Sequence variants of a minibinder against ribosomal RNA large subunit methyltransferase H

The target is ribosomal RNA large subunit methyltransferase H from Chloroflexota.

Target sequence: MAKLSGQITVTAVGKIKAKHWRAAQDEYLKRLSRYTTIKLVEVKDVVGRGRPDEAAMAQEGETLLKASANVRRRIALTPTGKLLGSETFARFVQKEVEAYGRIAFLIGGPLGFSPDVLDQCPVQISLSPLTFTHELARVILLEQLYRAATIVAGEKYHK

Starting binder sequence: MSEERLKEIEERLKELEKKVEGEWDSEAIEKFAEALKPAKSPEDVIEAIADVIEEEIEKEKNQ

In silico complex, binder last:
């Protein structure tokens, strides 16, 4: 019945500032908790704080990898990653949880991911060819994960 | 979906996000979630999000 019984972590750079996106984030986390162990880990955004861009990307990357160190599979959200429809995404998530137990979706900062992070992410997916704010990307990922959970459970949310 | 349509949606979202001021209550979040149920792809989700934001902005203006 609950076929997403492993752990899914969303590891993302930055805090959500927009109140409506924060409310949406919290609601989907609540809904997801009925289907899987879902965790949100926010890491500090250091871009644009007086550092060269390369150094900022490297620091964000180190922090992202540390915050996701306990997982067996990292999945990067990138604009150039594989674009999946909701049914395909649900089966992908199901297979990843079944194979690895603890997985993480990584959402980078405004400059994207350092090469070190990408080397540690065997799978890259895209939510859309569109450029999103990192806040919106996070909300969309959480909604799609909830949709995936309902598809796997055979529930009628996805229709 | 054409490149022009995607760019149009992106611009719409950027303008709408600037206009949202309030925190959404549970009713607004439930409406947001219900509006997304028919969506079949990430692109459909994005357009549905823009529609909900626009509706909520209009609701705020009428209060």
């Amino acid at each position: 019945m609950a076929k997403l019984s492993g752990q899914i972590t969303v590891t993302a750079v930055g805090k959500i500032k927009a109140k409506h996106w924060r409310a949406a984030q919290d609601e989907y986390l609540k809904r997801l908790s009925r289907y899987t162990t879902i965790k949100l880990v926010e890491v500090k955004d250091v871009v644009g704080r007086g550092r060269p861009d390369e150094a900022a990307m490297a620091q964000e990357g180190e922090t992202l990898l540390k915050a996701s160190a306990n997982v067996r599979r990292r999945i990067a959200l990138t604009p150039t990653g594989k674009l999946l429809g909701s049914e395909t995404f649900a089966r992908f998530v199901q297979k990843e949880v079944e194979a690895y137990g603890r997985i993480a979706f990584l959402i980078g900062g405004p400059l994207g991911f350092s090469p070190d992070v990408l080397d540690q992410c065997p799978v890259q997916i895209s939510l859309s060819p569109l450029t999103f704010t990192h806040e919106l990307a996070r909300v969309i990922l959480l909604e799609q994960l909830y949709r995936a959970a309902t598809i796997v459970a055979g529930e009628k949310y996805h229709k | 979906m054409s490149e022009e349509r995607l760019k149009e949606i992106e611009e719409r979202l950027k303008e709408l996000e600037k206009k949202v001021e309030g925190e959404w209550d549970s009713e607004a979040i439930e409406k947001f979630a219900e509006a997304l149920k028919p969506a079949k792809s990430p692109e459909d989700v994005i357009e549905a999000i823009a529609d909900v934001i626009e509706e909520e902005i209009e609701k705020e203006k009428n209060q």

All structures and all effects of substitutions described here are computational predictions, not measurements.

Mutant 1 carries L13I in the binder's first helix, where Leu13 grazes target Phe132 and Leu136. Computationally, it binds less favorably than the starting design, which remains the incumbent. No reliable bound arrangement emerges. Branching next to the backbone may suit this helical position less well.

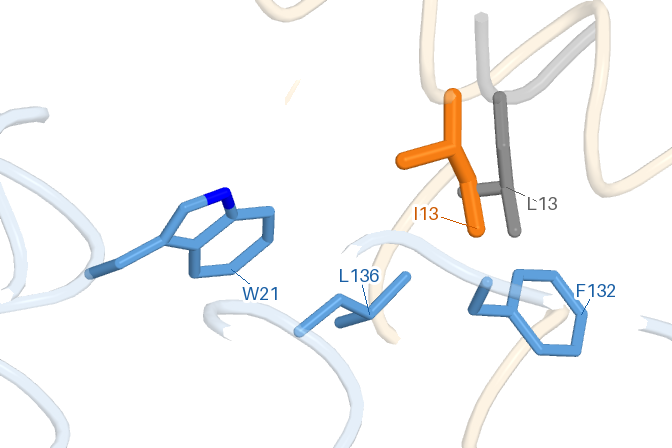
L13I near target Trp21, Phe132 and Leu136, with the old side chain in gray, the new one in orange and target residues in blue. Dashes in these pictures mark polar contacts in a single prediction; the text counts only contacts that most of the models share.

Mutant 2 carries E3L, replacing a first-helix glutamate that has no consistent target contact. The substitution appears neutral for predicted binding and is not kept. Leu3 reaches target Pro129, but this peripheral nonpolar contact seems to add little.

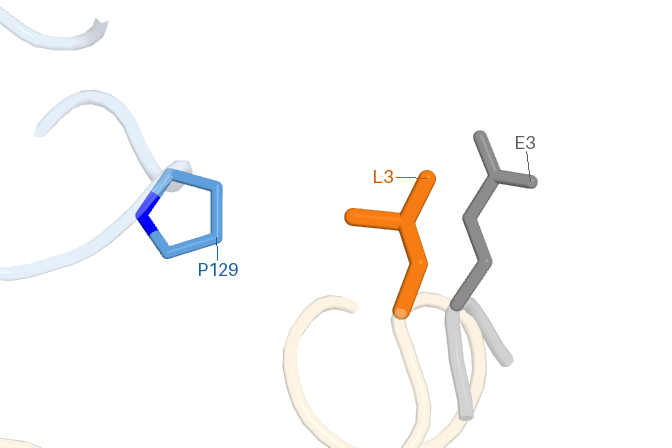
E3L beside target Pro129.

Mutant 3 combines V20L/A33I/S41N. In the binder's loops, Val20 rests against target His20 and Ser41 brushes target Ser86, while Ala33 in the second helix meets target Tyr28. Together the substitutions greatly help predicted binding, and this mutant becomes the incumbent. Leu20 stays on His20, Asn41 lies lightly against target Gly85 and Ser86, and Ile33 spans target Glu27, Tyr28 and Arg31. Binder Glu10 also gains a hydrogen bond to the backbone of target Thr131, and binder Pro42 meets target Gly85 and Gln144. Fuller coverage of the target helix by isoleucine is a plausible contributor, although no substitution is tested separately.

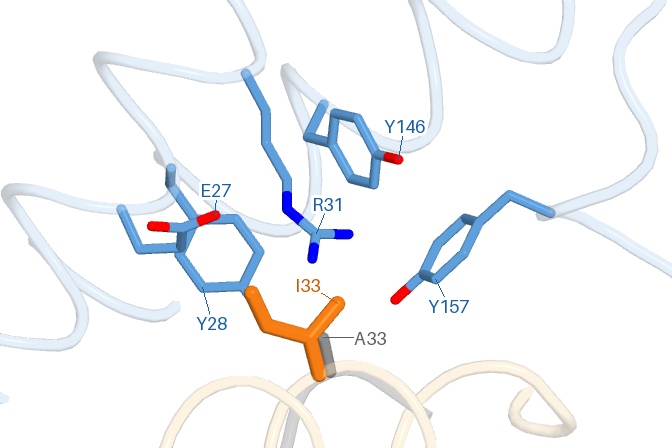
A33I among target Glu27, Tyr28, Arg31, Tyr146 and Tyr157.

Mutant 4 carries E17D/K37G/V45R, one substitution in each binder helix. Glu17 hydrogen-bonds to target Trp21, Lys37 touches target Tyr157 and bonds through its backbone to target Arg147, and Val45 lies against target Glu143. The mutant is expected to fall far short of the incumbent and is discarded. It cannot be placed on the target with confidence. Aspartate may be too short to reach Trp21, and glycine may loosen the second helix, but the individual effects are unresolved.

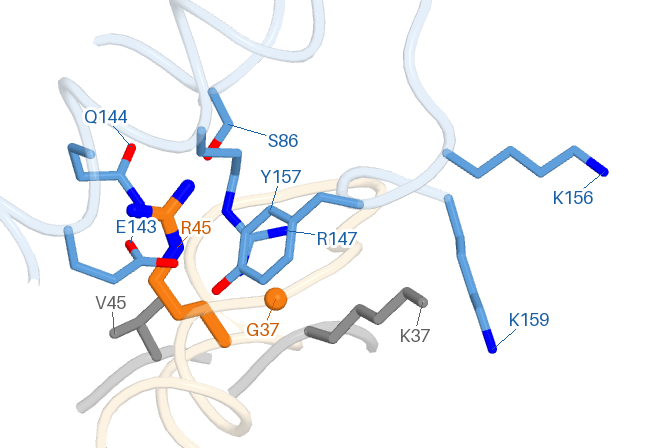
V45R and K37G overlaid on the earlier pose, near target Ser86, Glu143, Gln144, Arg147 and Tyr157.

Mutant 5 carries K7R/E43I/I53M. Lys7 in the first helix and Glu43 in the third only skim target Leu130 and Leu83, respectively, whereas Ile53 in the third helix sits against target Trp21. Its computed binding compares favorably with the incumbent's, and all three substitutions are carried forward. Arg7 still skims Leu130, Ile43 has no persistent contact, and Met53 remains on Trp21, while binder Glu17 gains a hydrogen bond to target Thr133. Flexible methionine may fit the indole ring better, but the contacts do not single out a cause.

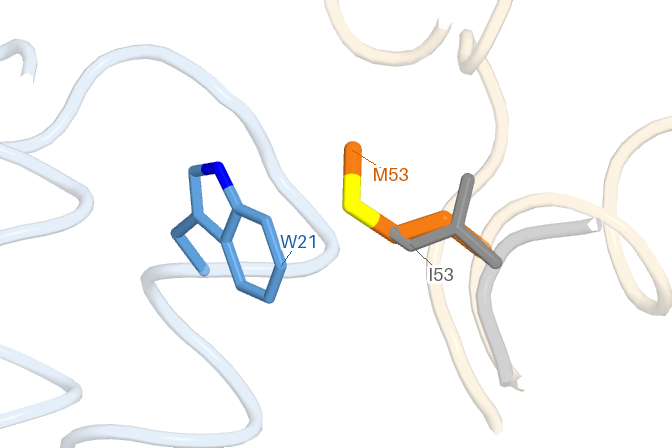
I53M beside target Trp21.

Mutant 6 carries W24F in the binder's first loop, where Trp24 nestles against target His20 and Trp21. The substitution appears to compromise predicted binding severely and is dropped. No dependable complex is obtained, suggesting that a smaller aromatic ring cannot replace the broad surface of tryptophan.

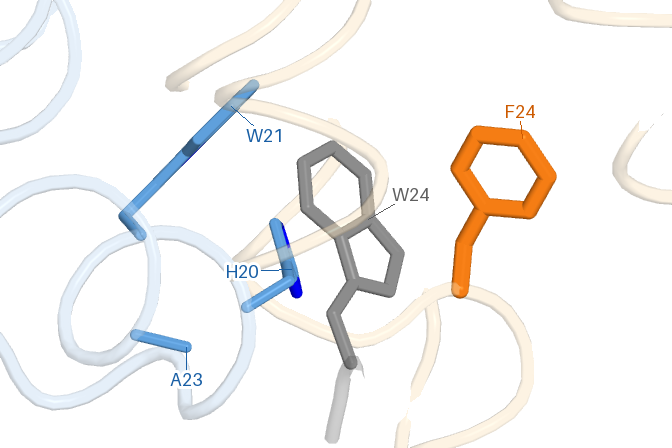
W24F overlaid on the earlier pose, with target His20, Trp21 and Ala23.

Mutant 7 combines R7W/E10Y/L36P. Binder Arg7 grazes target Leu130, and Glu10 lies on that leucine while bonding to the target Thr131 backbone. Leu36, in the second helix, contacts target Glu143 and makes a backbone hydrogen bond to target Arg147. The combination strongly hinders modelled binding and is not kept. Its placement is uncertain. Proline could distort the helix near Arg147, and tyrosine could forfeit the Thr131 bond, though neither effect is isolated.

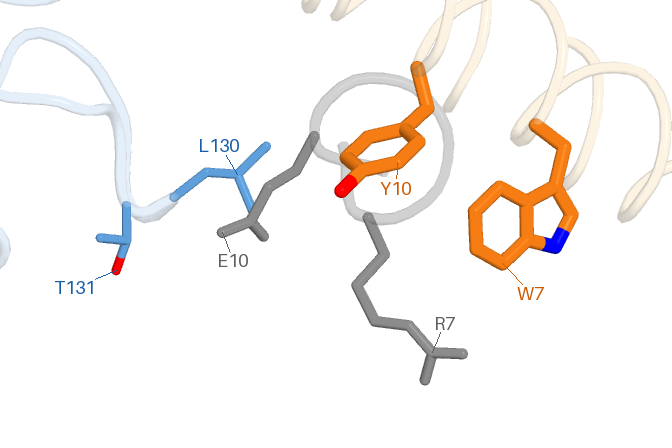
E10Y and R7W overlaid on the earlier pose, with target Leu130 and Thr131.

Mutant 8 carries I33L, altering the second-helix residue that covers target Glu27, Tyr28 and Arg31. It is expected to bind far less well than the incumbent, so Ile33 stays. No convincing bound structure results. Because the two side chains are equal in size and similarly nonpolar, shape probably matters here.

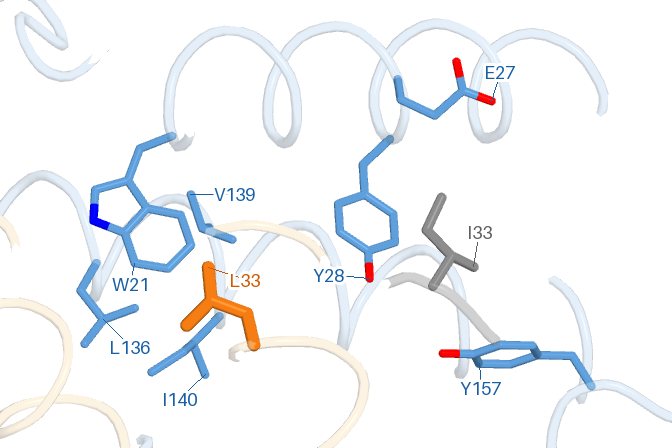
I33L overlaid on the earlier pose, with target residues including Trp21, Glu27, Tyr28 and Val139.

Mutant 9 carries the loop substitutions L20V/G22P/A39P. Binder Leu20 touches target His20, and the backbones of Gly22 and Ala39 hydrogen-bond to target His20 and Arg147, respectively. Computationally, it binds much less favorably than the incumbent and is set aside. Its position on the target is unresolved. The prolines may restrict the loop conformations that support those bonds, and the return to valine may also contribute.

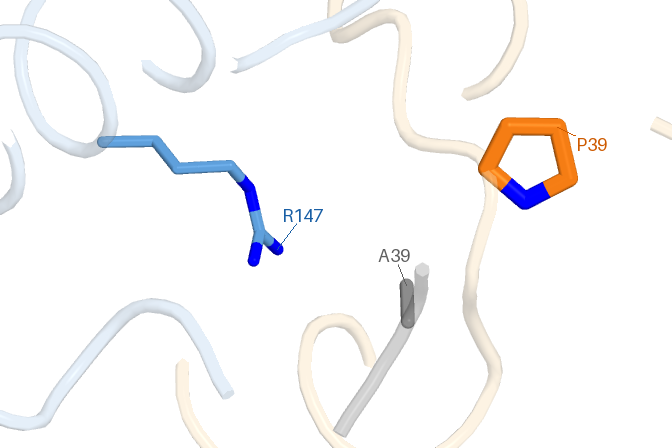
A39P overlaid on the earlier pose, beside target Arg147.

Mutant 10 carries L20K, again changing the loop leucine that rests on target His20. The substitution appears to weaken predicted binding greatly and is rejected. Lys20 finds no stable partner, and the contacts of binder Leu13 with target Leu136 and binder Glu17 with target Thr133 disappear. A charged side chain probably cannot supply the nonpolar packing that seats this loop.

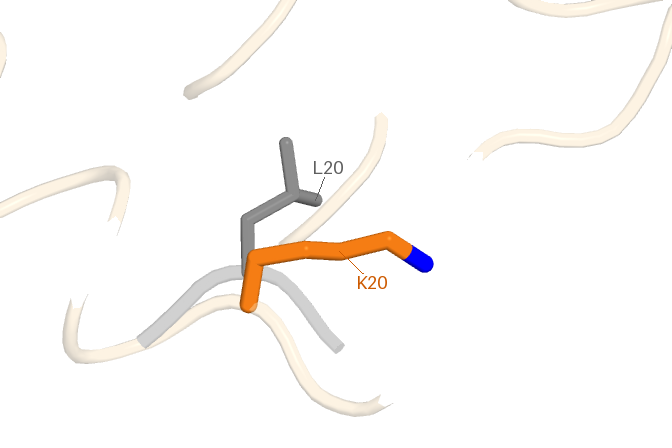
L20K with the old binder overlaid on the new pose and no target residue near enough to draw.

Mutant 11 combines W24F/K37G/K40E. Binder Trp24 contacts target His20 and Trp21, Lys37 engages target Arg147 and Tyr157, and loop residue Lys40 lies against the like-charged target Lys159. The set greatly hinders predicted binding, and the incumbent stands. The binder docks differently, with Phe24 on target Leu130 and neither Gly37 nor Glu40 holding a contact. Any relief of charge repulsion seems outweighed, consistent with the large penalty for W24F alone.

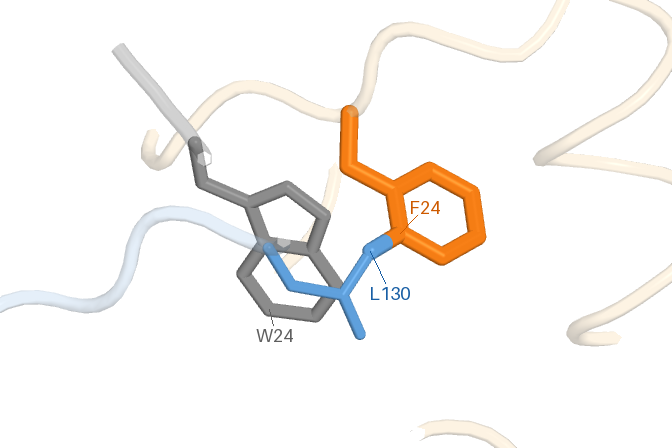
W24F near target Leu130, with the old binder overlaid on the new pose.

Mutant 12 carries E10M, replacing the first-helix glutamate that touches target Leu130 and bonds to the target Thr131 backbone. It is expected to fall short of the incumbent and is not retained. Met10 contacts target Leu130 and Phe132 but lacks the hydrogen bond. Binder Leu13 also loses its packing against Phe132, and binder Glu17 its bond to target Thr133. The new nonpolar contact apparently does not compensate for the polar anchor.

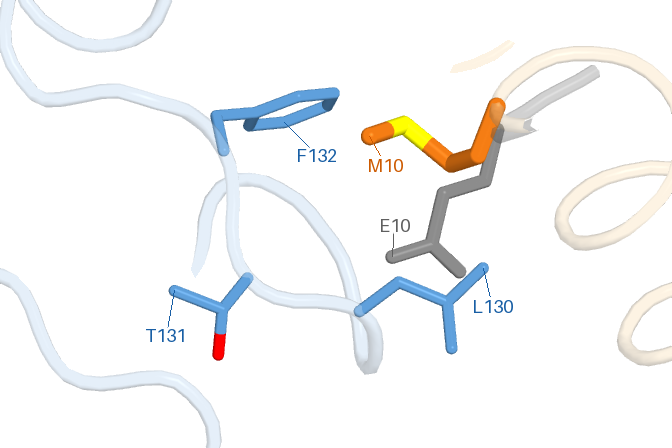
E10M with target Leu130, Thr131 and Phe132.

Mutant 13 carries V45R alone, at the third-helix position that faces target Glu143. In the computation it binds more favorably than the incumbent and replaces it. Arg45 forms a salt bridge with Glu143 and lies against target Gln144. Binder Pro42 gains contact with target Ser128, while binder Glu17 loses its bond to target Thr133, which therefore seems dispensable. Charge pairing is the likely benefit. The result also suggests that the loss in mutant 4 arose from E17D, K37G or both, although the background sequence differs.

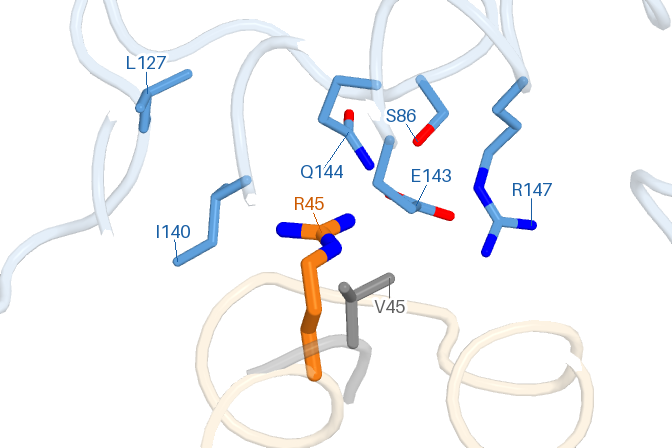
V45R among target Ser86, Leu127, Ile140, Glu143, Gln144 and Arg147.

Mutant 14 carries W24A, removing the binder ring that lies against target His20 and Trp21. Predicted binding appears severely compromised, and Trp24 is retained. The mutant has no well-defined binding mode. Together with W24F, this points to a need for the full indole, whether to cover the target or to organize the loop.

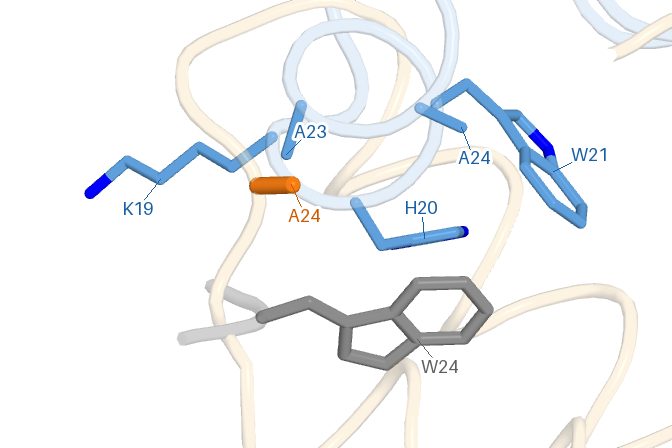
W24A overlaid on the earlier pose, with target Lys19, His20, Trp21, Ala23 and Ala24.

Mutant 15 carries K37A near the end of the second helix, where lysine touches target Tyr157 and bonds through its backbone to target Arg147. The substitution helps predicted binding and joins the incumbent. Ala37 preserves both interactions, so the contacts do not explain the gain. Alanine may stabilize the helix, unlike the glycine tried in earlier combinations, while removing a positive charge near a basic part of the target.

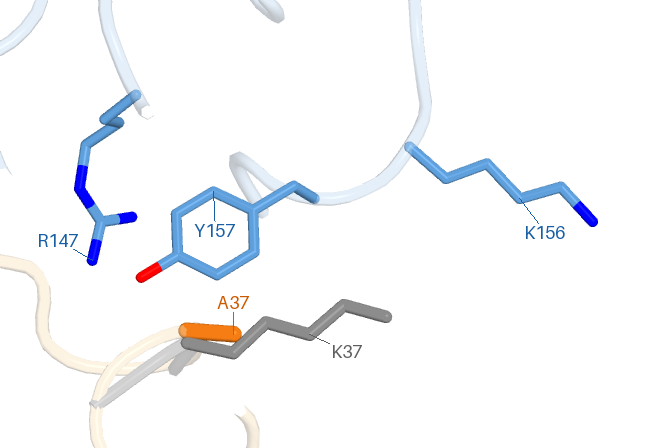
K37A with target Arg147, Lys156 and Tyr157.

Mutant 16 carries L36Y, replacing the second-helix leucine that meets target Glu143 and makes a backbone bond to target Arg147. It is expected to fall well below the incumbent in binding and is discarded. Tyr36 keeps both interactions, but binder Glu10, Leu13 and Glu17 lose packing against target Thr131, Leu136 and Trp21, respectively. The large loss may reflect the bulkier ring shifting the binder and unseating its first helix.

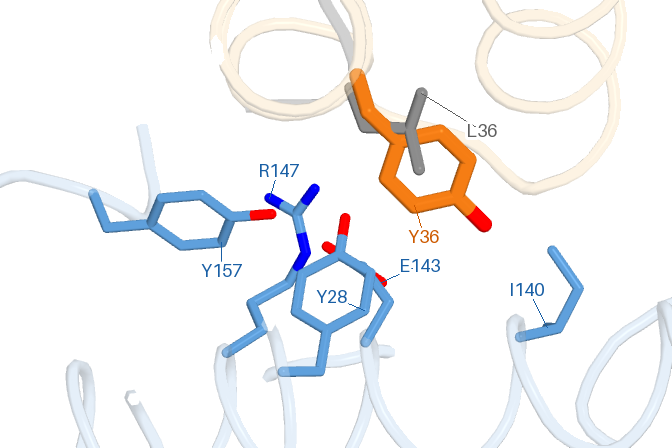
L36Y among target Tyr28, Ile140, Glu143, Arg147 and Tyr157.

The best design overall is mutant 15, which carries K7R/V20L/A33I/K37A/S41N/E43I/V45R/I53M. It is predicted to bind far better than the starting design, with a confidently modelled interface.

Final binder sequence: MSEERLREIEERLKELEKKLEGEWDSEAIEKFIEALAPAKNPIDRIEAIADVMEEEIEKEKNQ

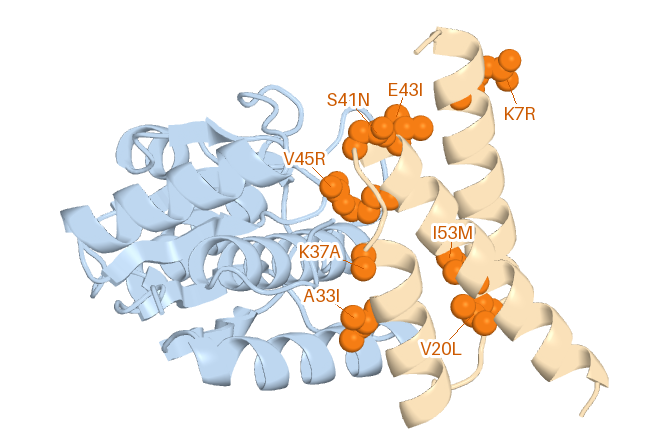
The final complex, with the target in pale blue, the binder in pale orange and side chains that differ from the start as orange spheres.

The predictions favor a closely fitted, largely nonpolar binding face. Around target His20 and Trp21, they prefer tryptophan at binder position 24 and leucine at 20, and they accommodate methionine at 53. Along the target helix bearing Tyr28, position 33 favors isoleucine, alongside binder Ile29 and Phe32. Binder Leu6, Ile9, Leu13, Ile46 and Ile49 cover the patch formed by target Leu130, Phe132, Leu136 and Ile140, although of these only Leu13 is tested. The favored polar anchors are binder Glu10 at the target Thr131 backbone and binder Arg45 at target Glu143. The best design also keeps a hydrogen bond from Glu17 to target Trp21, and backbone bonds from Leu36 and the small Ala37 to target Arg147.

The predictions disfavor smaller residues at binder position 24, lysine at 20, methionine at 10, tyrosine at 36, and exchanges between leucine and isoleucine at 13 or 33. Introducing proline or glycine where the binder's backbone bonds to the target also looks unfavorable, though that evidence comes only from combined substitutions.